Researcher: The target is an HTH arsR-type domain-containing protein from Hyphomicrobiales.

Target sequence: MPSPAPDIEIAALGPAEIRSAAEVFKGLGHDGRLAALAFLADGEKSVGDICDHLHLNQPATSQILAALRASRLVAFRRDGKNVLYQLAAPELADLIRIAGRLKF

Starting nanobody, numbered sequentially along the chain: QVQLQESGGGLVAAGGSLRLSCAASGNISSINAMGWYRQAPGKERELVASILRRGATHYADSVKGRFTISRDNAKNTVYLAMASLKPEDTAVYYCAAADDPQDEVFYTDEEDYDYWGQGTQVTVSS

Every structure and binding outcome here is computed, not measured.

If we swap in Leu52Met, Arg54Asn and Glu104Ala, does the nanobody hold the target differently?

Modeller: Yes, its predicted hold is far weaker, with no reliable pose. Originally, Leu52 in CDR2 grazes target Ala75, Arg54 hydrogen-bonds to the backbone of target Arg72, and Glu104 in CDR3 forms a salt bridge with that arginine. Alanine cannot keep the bridge, but no edit is isolated.

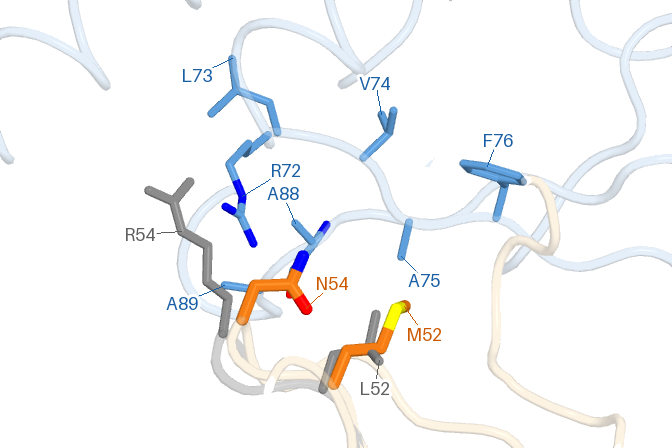
Arg54Asn and Leu52Met, overlaid on the earlier pose near target Arg72 and Ala75, with old side chains gray, new ones orange and target residues blue. Dashes in these pictures mark polar contacts in a single prediction; the description keeps to bonds found in a majority of the models.

Researcher: Which way does binding move with Ala56Phe, Thr57Met and His58Ser?

Modeller: Sharply downward in the prediction, without a trustworthy pose. This CDR2 stretch normally makes backbone hydrogen bonds to target Ala88 and Gln86, while His58 bonds to target Arg77. Phenylalanine may crowd the site, and serine may fall short.

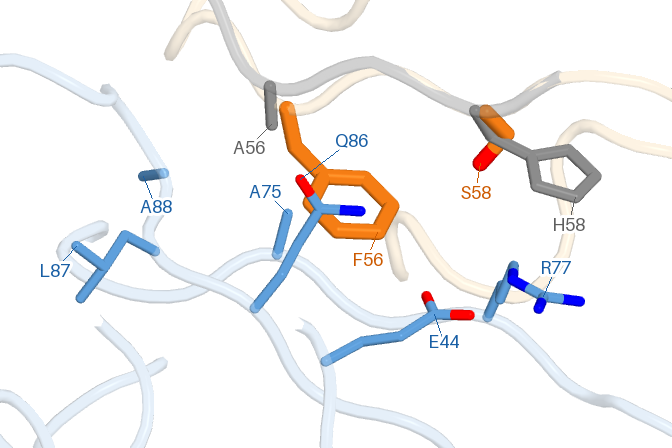
Ala56Phe and His58Ser, overlaid on the earlier pose near target Arg77, Gln86 and Ala88.

Researcher: Would Glu104Asp, Val105Pro and Phe106Lys leave it binding differently?

Modeller: Yes, far more weakly, the prediction says, and its placement is uncertain. Binder residues 104 and 106 ordinarily pair backbones with target Phe76, on a strand. Proline between them could distort that pairing, and lysine brings positive charge toward target Arg77.

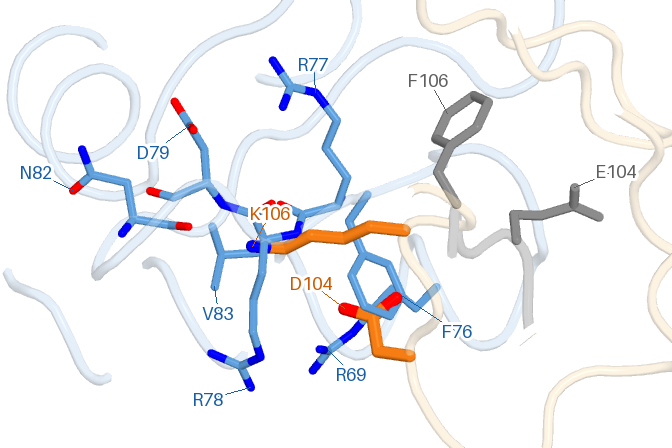
Glu104Asp and Phe106Lys, overlaid on the earlier pose near target Phe76 and Arg77.

Researcher: Would Glu104Thr alone hurt its grip?

Modeller: Yes, predicted binding weakens, and no dependable pose emerges. Threonine is short and neutral, so this design probably misses the salt bridge to target Arg72.

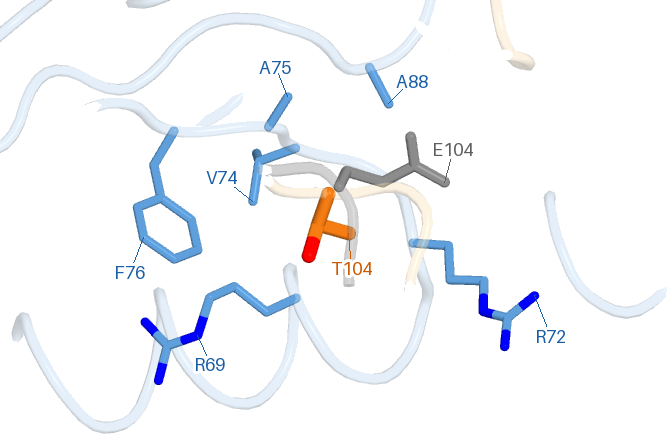
Glu104Thr near target Arg72 and Phe76.

Researcher: With Gly55Leu, Pro101Trp and Glu104Trp, does the hold change?

Modeller: Yes, the modelled hold is far poorer, with no convincing pose. Gly55 skims target Ala88 and Pro90, and Pro101's backbone bonds to target Arg72. The larger side chains may not fit, and Glu104's charge goes too.

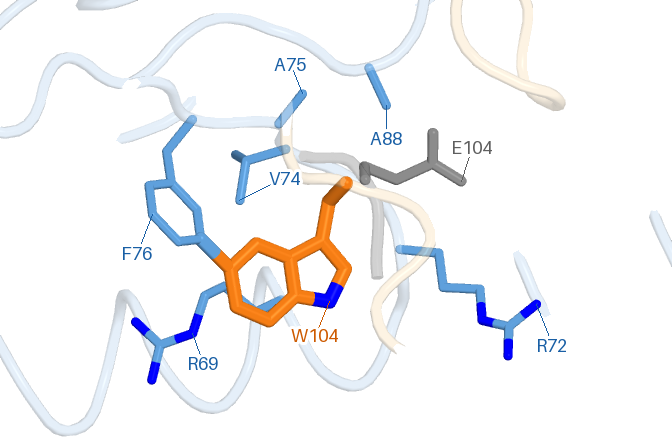
Glu104Trp near target Arg72, Ala75 and Phe76.

Researcher: Which direction does Phe106Ile take binding?

Modeller: Strongly upward, by prediction, making this the best design so far. Like phenylalanine, isoleucine rests against target Ala75, Arg77 and Gln86 and pairs backbones with Phe76. Binder Glu104 trades Ala75 for contact with Phe76 and a salt bridge to target Arg69. Isoleucine's branched shape favors strands and may suit this pairing.

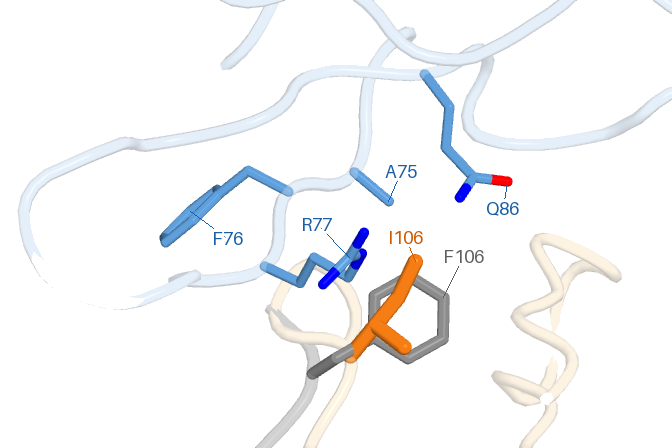
Phe106Ile beside target Ala75, Phe76, Arg77 and Gln86.

Researcher: Would Arg54Leu bind differently from the best design so far?

Modeller: No, predicted binding is essentially unchanged, and the edit is not kept. Arginine bonds to the backbone of target Arg72 but puts like charges close together. Leucine gives up both and leans on target Ala88, perhaps an even trade.

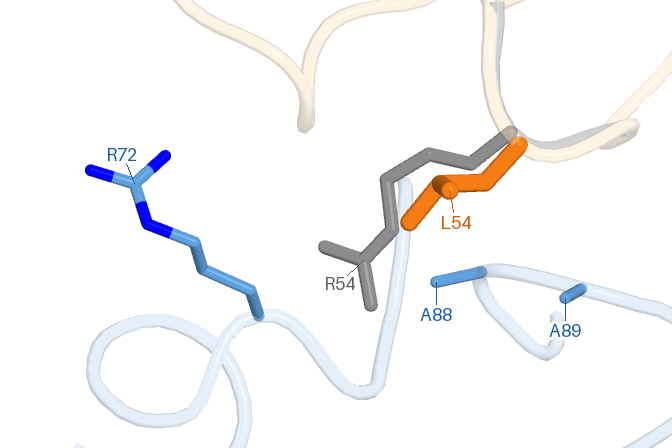
Arg54Leu near target Arg72 and Ala88.

Researcher: Would Gly55Met hurt the grip?

Modeller: Yes, it is expected to weaken binding. Methionine makes fuller contact with target Pro90, but binder Ala56 loses its backbone bond to Ala88, and Glu104 its bridge to Arg69. Glycine may allow a loop shape that larger residues disturb.

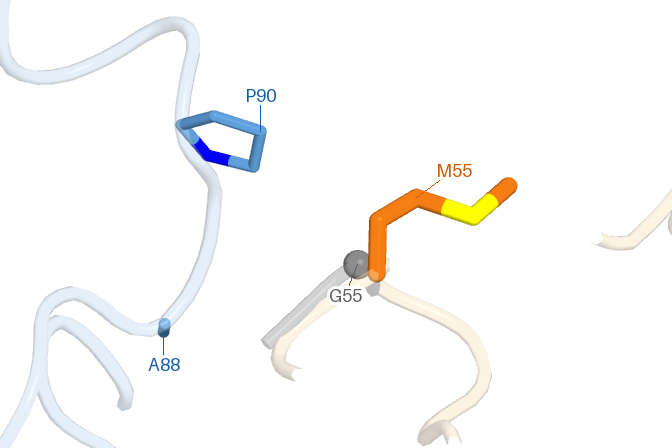
Gly55Met beside target Ala88 and Pro90.

Researcher: If we swap in Val105Trp and Thr108Ala, is the hold any different?

Modeller: Yes, the computed hold loosens. Tryptophan extends beyond valine's partner, target Phe76, to Arg77, Arg78 and Val83, while alanine loses threonine's light touch on those arginines. Binder Glu104 switches its bridge from Arg69 to Arg72. The broader contact brings no overall benefit.

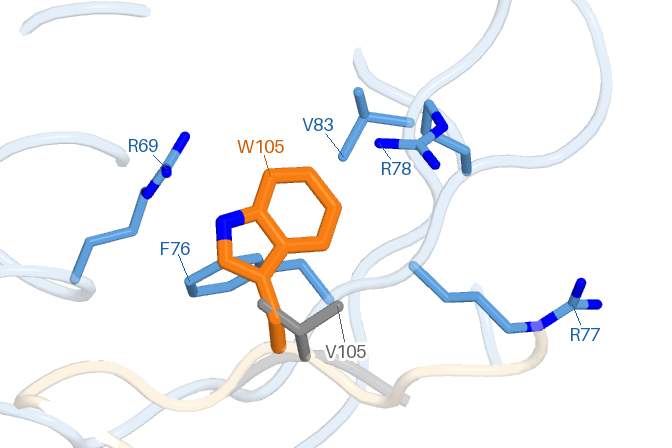
Val105Trp near target Phe76, Arg77, Arg78 and Val83.

Researcher: Which way does binding go with Gln102Asp and Val105Glu?

Modeller: Upward in the prediction, so both edits carry forward. Glu105 keeps the contact with target Phe76 and adds a salt bridge to Arg78. Asp102 brushes target Arg72, where glutamine had no steady partner, though Glu104 loses its Arg69 bridge. Negative charge plausibly suits this arginine-rich surface, but neither edit is tested alone.

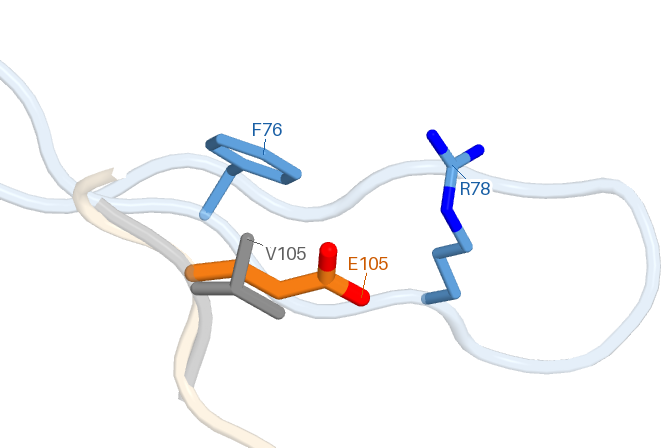
Val105Glu beside target Phe76 and Arg78.

Researcher: Would Asn32Thr and Ala56Asn leave binding any different?

Modeller: Yes, it is predicted to be weaker. Asn56 adds hydrogen bonds to target Gln86 and the Leu87 backbone, while position 32 in CDR1 loses its faint contact with Arg72. Binder Asp103 and Glu104 lose contacts with target Phe76, Arg72 and Ala75, which may outweigh the new bonds.

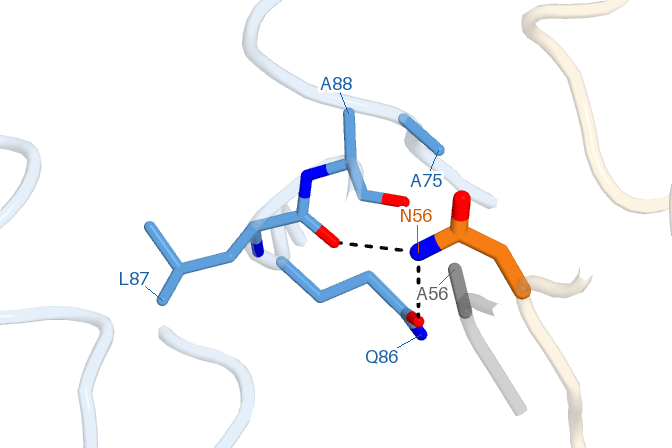
Ala56Asn near target Gln86, Leu87 and Ala88.

Researcher: Would Leu52Pro and Ile106Thr hurt the grip?

Modeller: Yes, severely in the prediction, leaving no credible pose. Threonine puts a polar group where isoleucine meets target Ala75 and Gln86, and proline could distort CDR2. Either might be responsible.

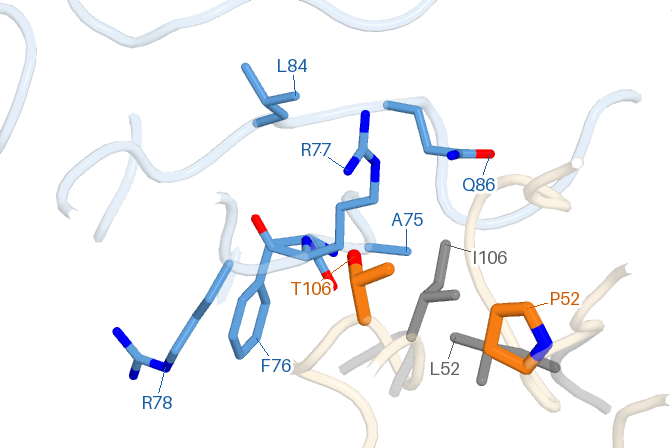
Ile106Thr and Leu52Pro, overlaid on the earlier pose near target Ala75 and Gln86.

Researcher: With Thr57Lys, Ile106Phe and Thr108Val, does it hold differently?

Modeller: Yes, the predicted hold is much weaker. Lys57 keeps the backbone bond to target Gln86, Phe106 adds contact with Arg77, and Val108 still grazes Arg78. The contacts don't explain the drop, though it fits the earlier preference for isoleucine.

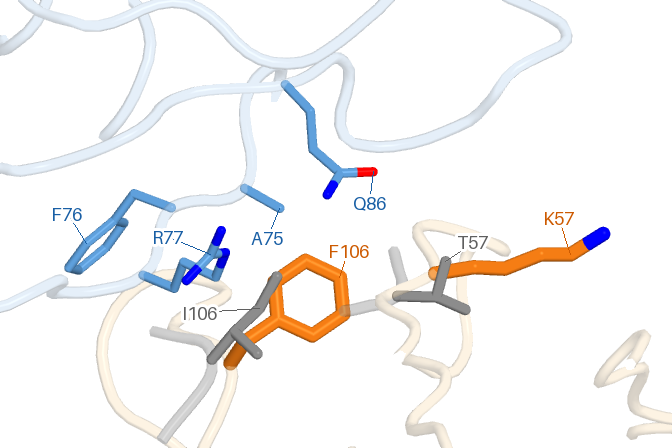
Ile106Phe and Thr57Lys near target Ala75, Arg77 and Gln86.

Researcher: What direction does binding take with Arg54Leu, Asp99Asn and Asp100Asn?

Modeller: Upward, as modelled, and this becomes the best design so far. Leucine again swaps the bond and charge repulsion at target Arg72 for contact with Ala88. Positions 99 and 100 have no steady target partner before or after. Since Arg54Leu alone was neutral earlier, the gain may depend on the asparagines or the now more acidic 102 and 105.

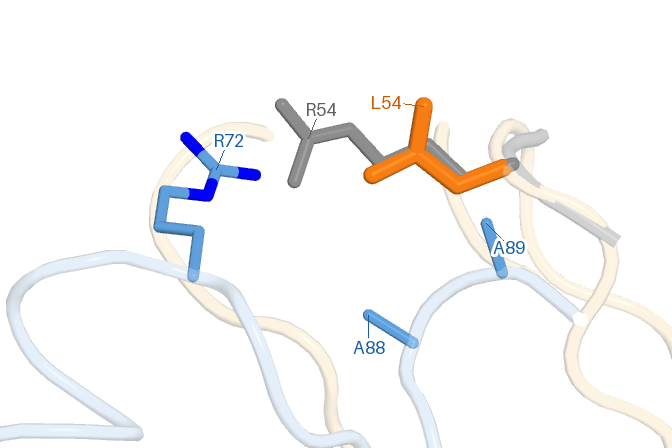
Arg54Leu beside target Arg72, Ala88 and Ala89.

Researcher: Would Ser30Gly, Glu104Thr and Glu110Pro change how it binds?

Modeller: No, predicted strength is about the same, so they are not kept. Positions 30 and 110 make no lasting target contact. Thr104 retains backbone pairing with target Phe76 and meets Arg69, while binder Asp103 takes over the Arg72 salt bridge. That may be why threonine is tolerated this time.

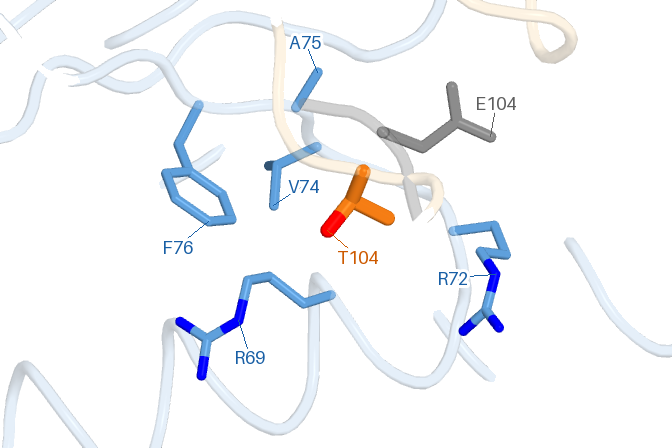
Glu104Thr near target Arg69, Arg72 and Phe76.

Researcher: Would Ala56Tyr and Glu104Asp hurt the grip?

Modeller: Yes, predicted binding falls steeply and the pose shifts. Tyr56 touches target Ala75 and Ala88 but loses alanine's backbone bond to Ala88. Asp104 bridges to target Arg69 instead of Arg72, and binder His58 and Pro101 lose their hydrogen bonds. The bulky ring may displace CDR2, though aspartate could contribute.

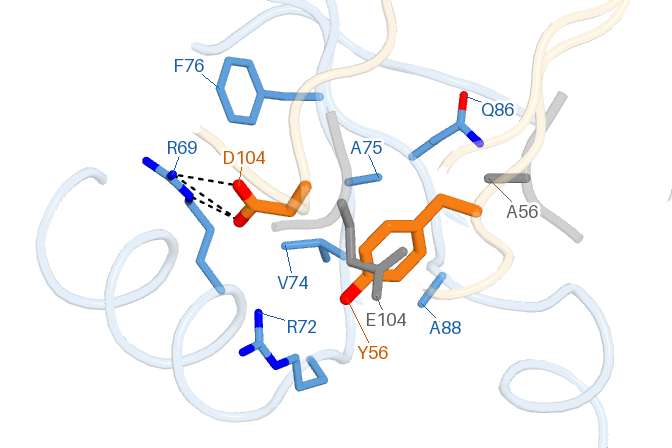
Glu104Asp and Ala56Tyr near target Arg69, Arg72 and Ala88.

Researcher: If we swap in Leu54Asn, Asp102Glu and Asp103Arg, does the hold change?

Modeller: Yes, it is computed to be far weaker. Asn54 only skims target Ala88, Glu102 moves onto Phe76, and Arg103 brings positive charge beside target Arg72. Binder Pro101 also loses its bond to Arg72. Repulsion is a plausible contributor.

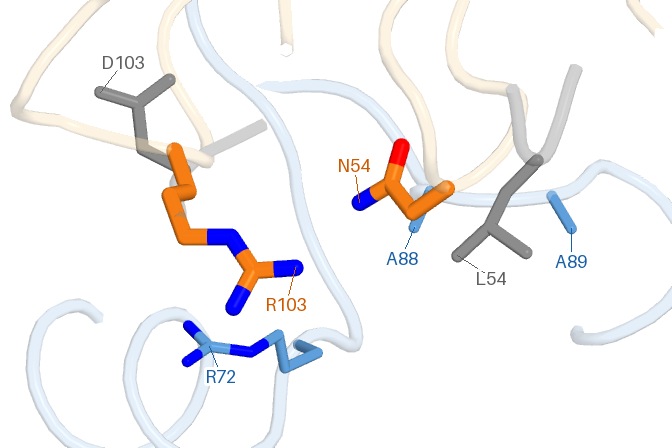
Leu54Asn and Asp103Arg near target Arg72 and Ala88.

Researcher: Which way does binding move with Leu52Lys, Leu54Phe and Glu105Asp?

Modeller: Far downward in the prediction, with the pose unresolved. Lysine puts charge near target Ala75, phenylalanine adds bulk by Ala88, and the shorter aspartate may not reach Arg78. Their effects can't be separated.

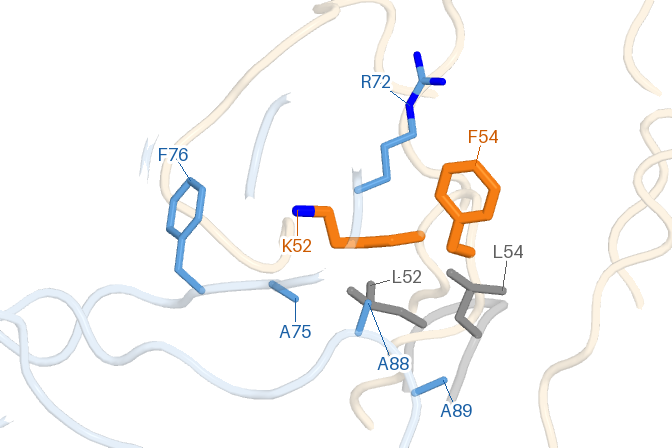
Leu54Phe and Leu52Lys, overlaid on the earlier pose near target Ala75 and Ala88.

Researcher: Which design is best overall?

Modeller: The mutant carrying Arg54Leu, Asp99Asn, Asp100Asn, Gln102Asp, Val105Glu and Phe106Ile. It has a confidently modelled interface and is predicted to bind far better than the start.

Final sequence: QVQLQESGGGLVAAGGSLRLSCAASGNISSINAMGWYRQAPGKERELVASILRLGATHYADSVKGRFTISRDNAKNTVYLAMASLKPEDTAVYYCAAANNPDDEEIYTDEEDYDYWGQGTQVTVSS

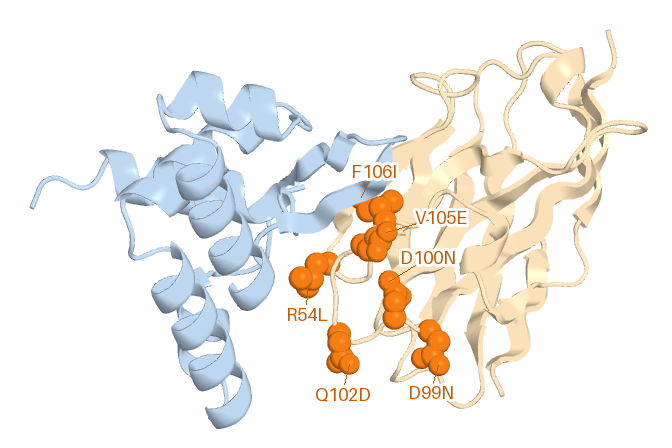
The final complex, with the target pale blue, the binder pale orange and side chains that differ from the start as orange spheres.

Researcher: What does this target want from a binder?

Modeller: The predictions favor backbone pairing at two places: binder 104 and 106 with target Phe76, and binder 56 and 57 with target Ala88 and Gln86. His58 and Pro101 add hydrogen bonds to target Arg77 and Arg72.

Among side chains, the clearest preference is hydrophobic, branched isoleucine at 106. The best design also offers glutamate at 105 to target Arg78, an acid at 104 to Arg72 (103 can apparently substitute), and leucine at 54 to Ala88, with small residues at 55 and 56.

The predictions disfavor bulk at 55 and 56, positive charge near the target's arginines, and polar residues at 106, though much of that evidence comes from combined edits. Extra contacts alone are no guide, as several mutants gain them and still lose predicted binding.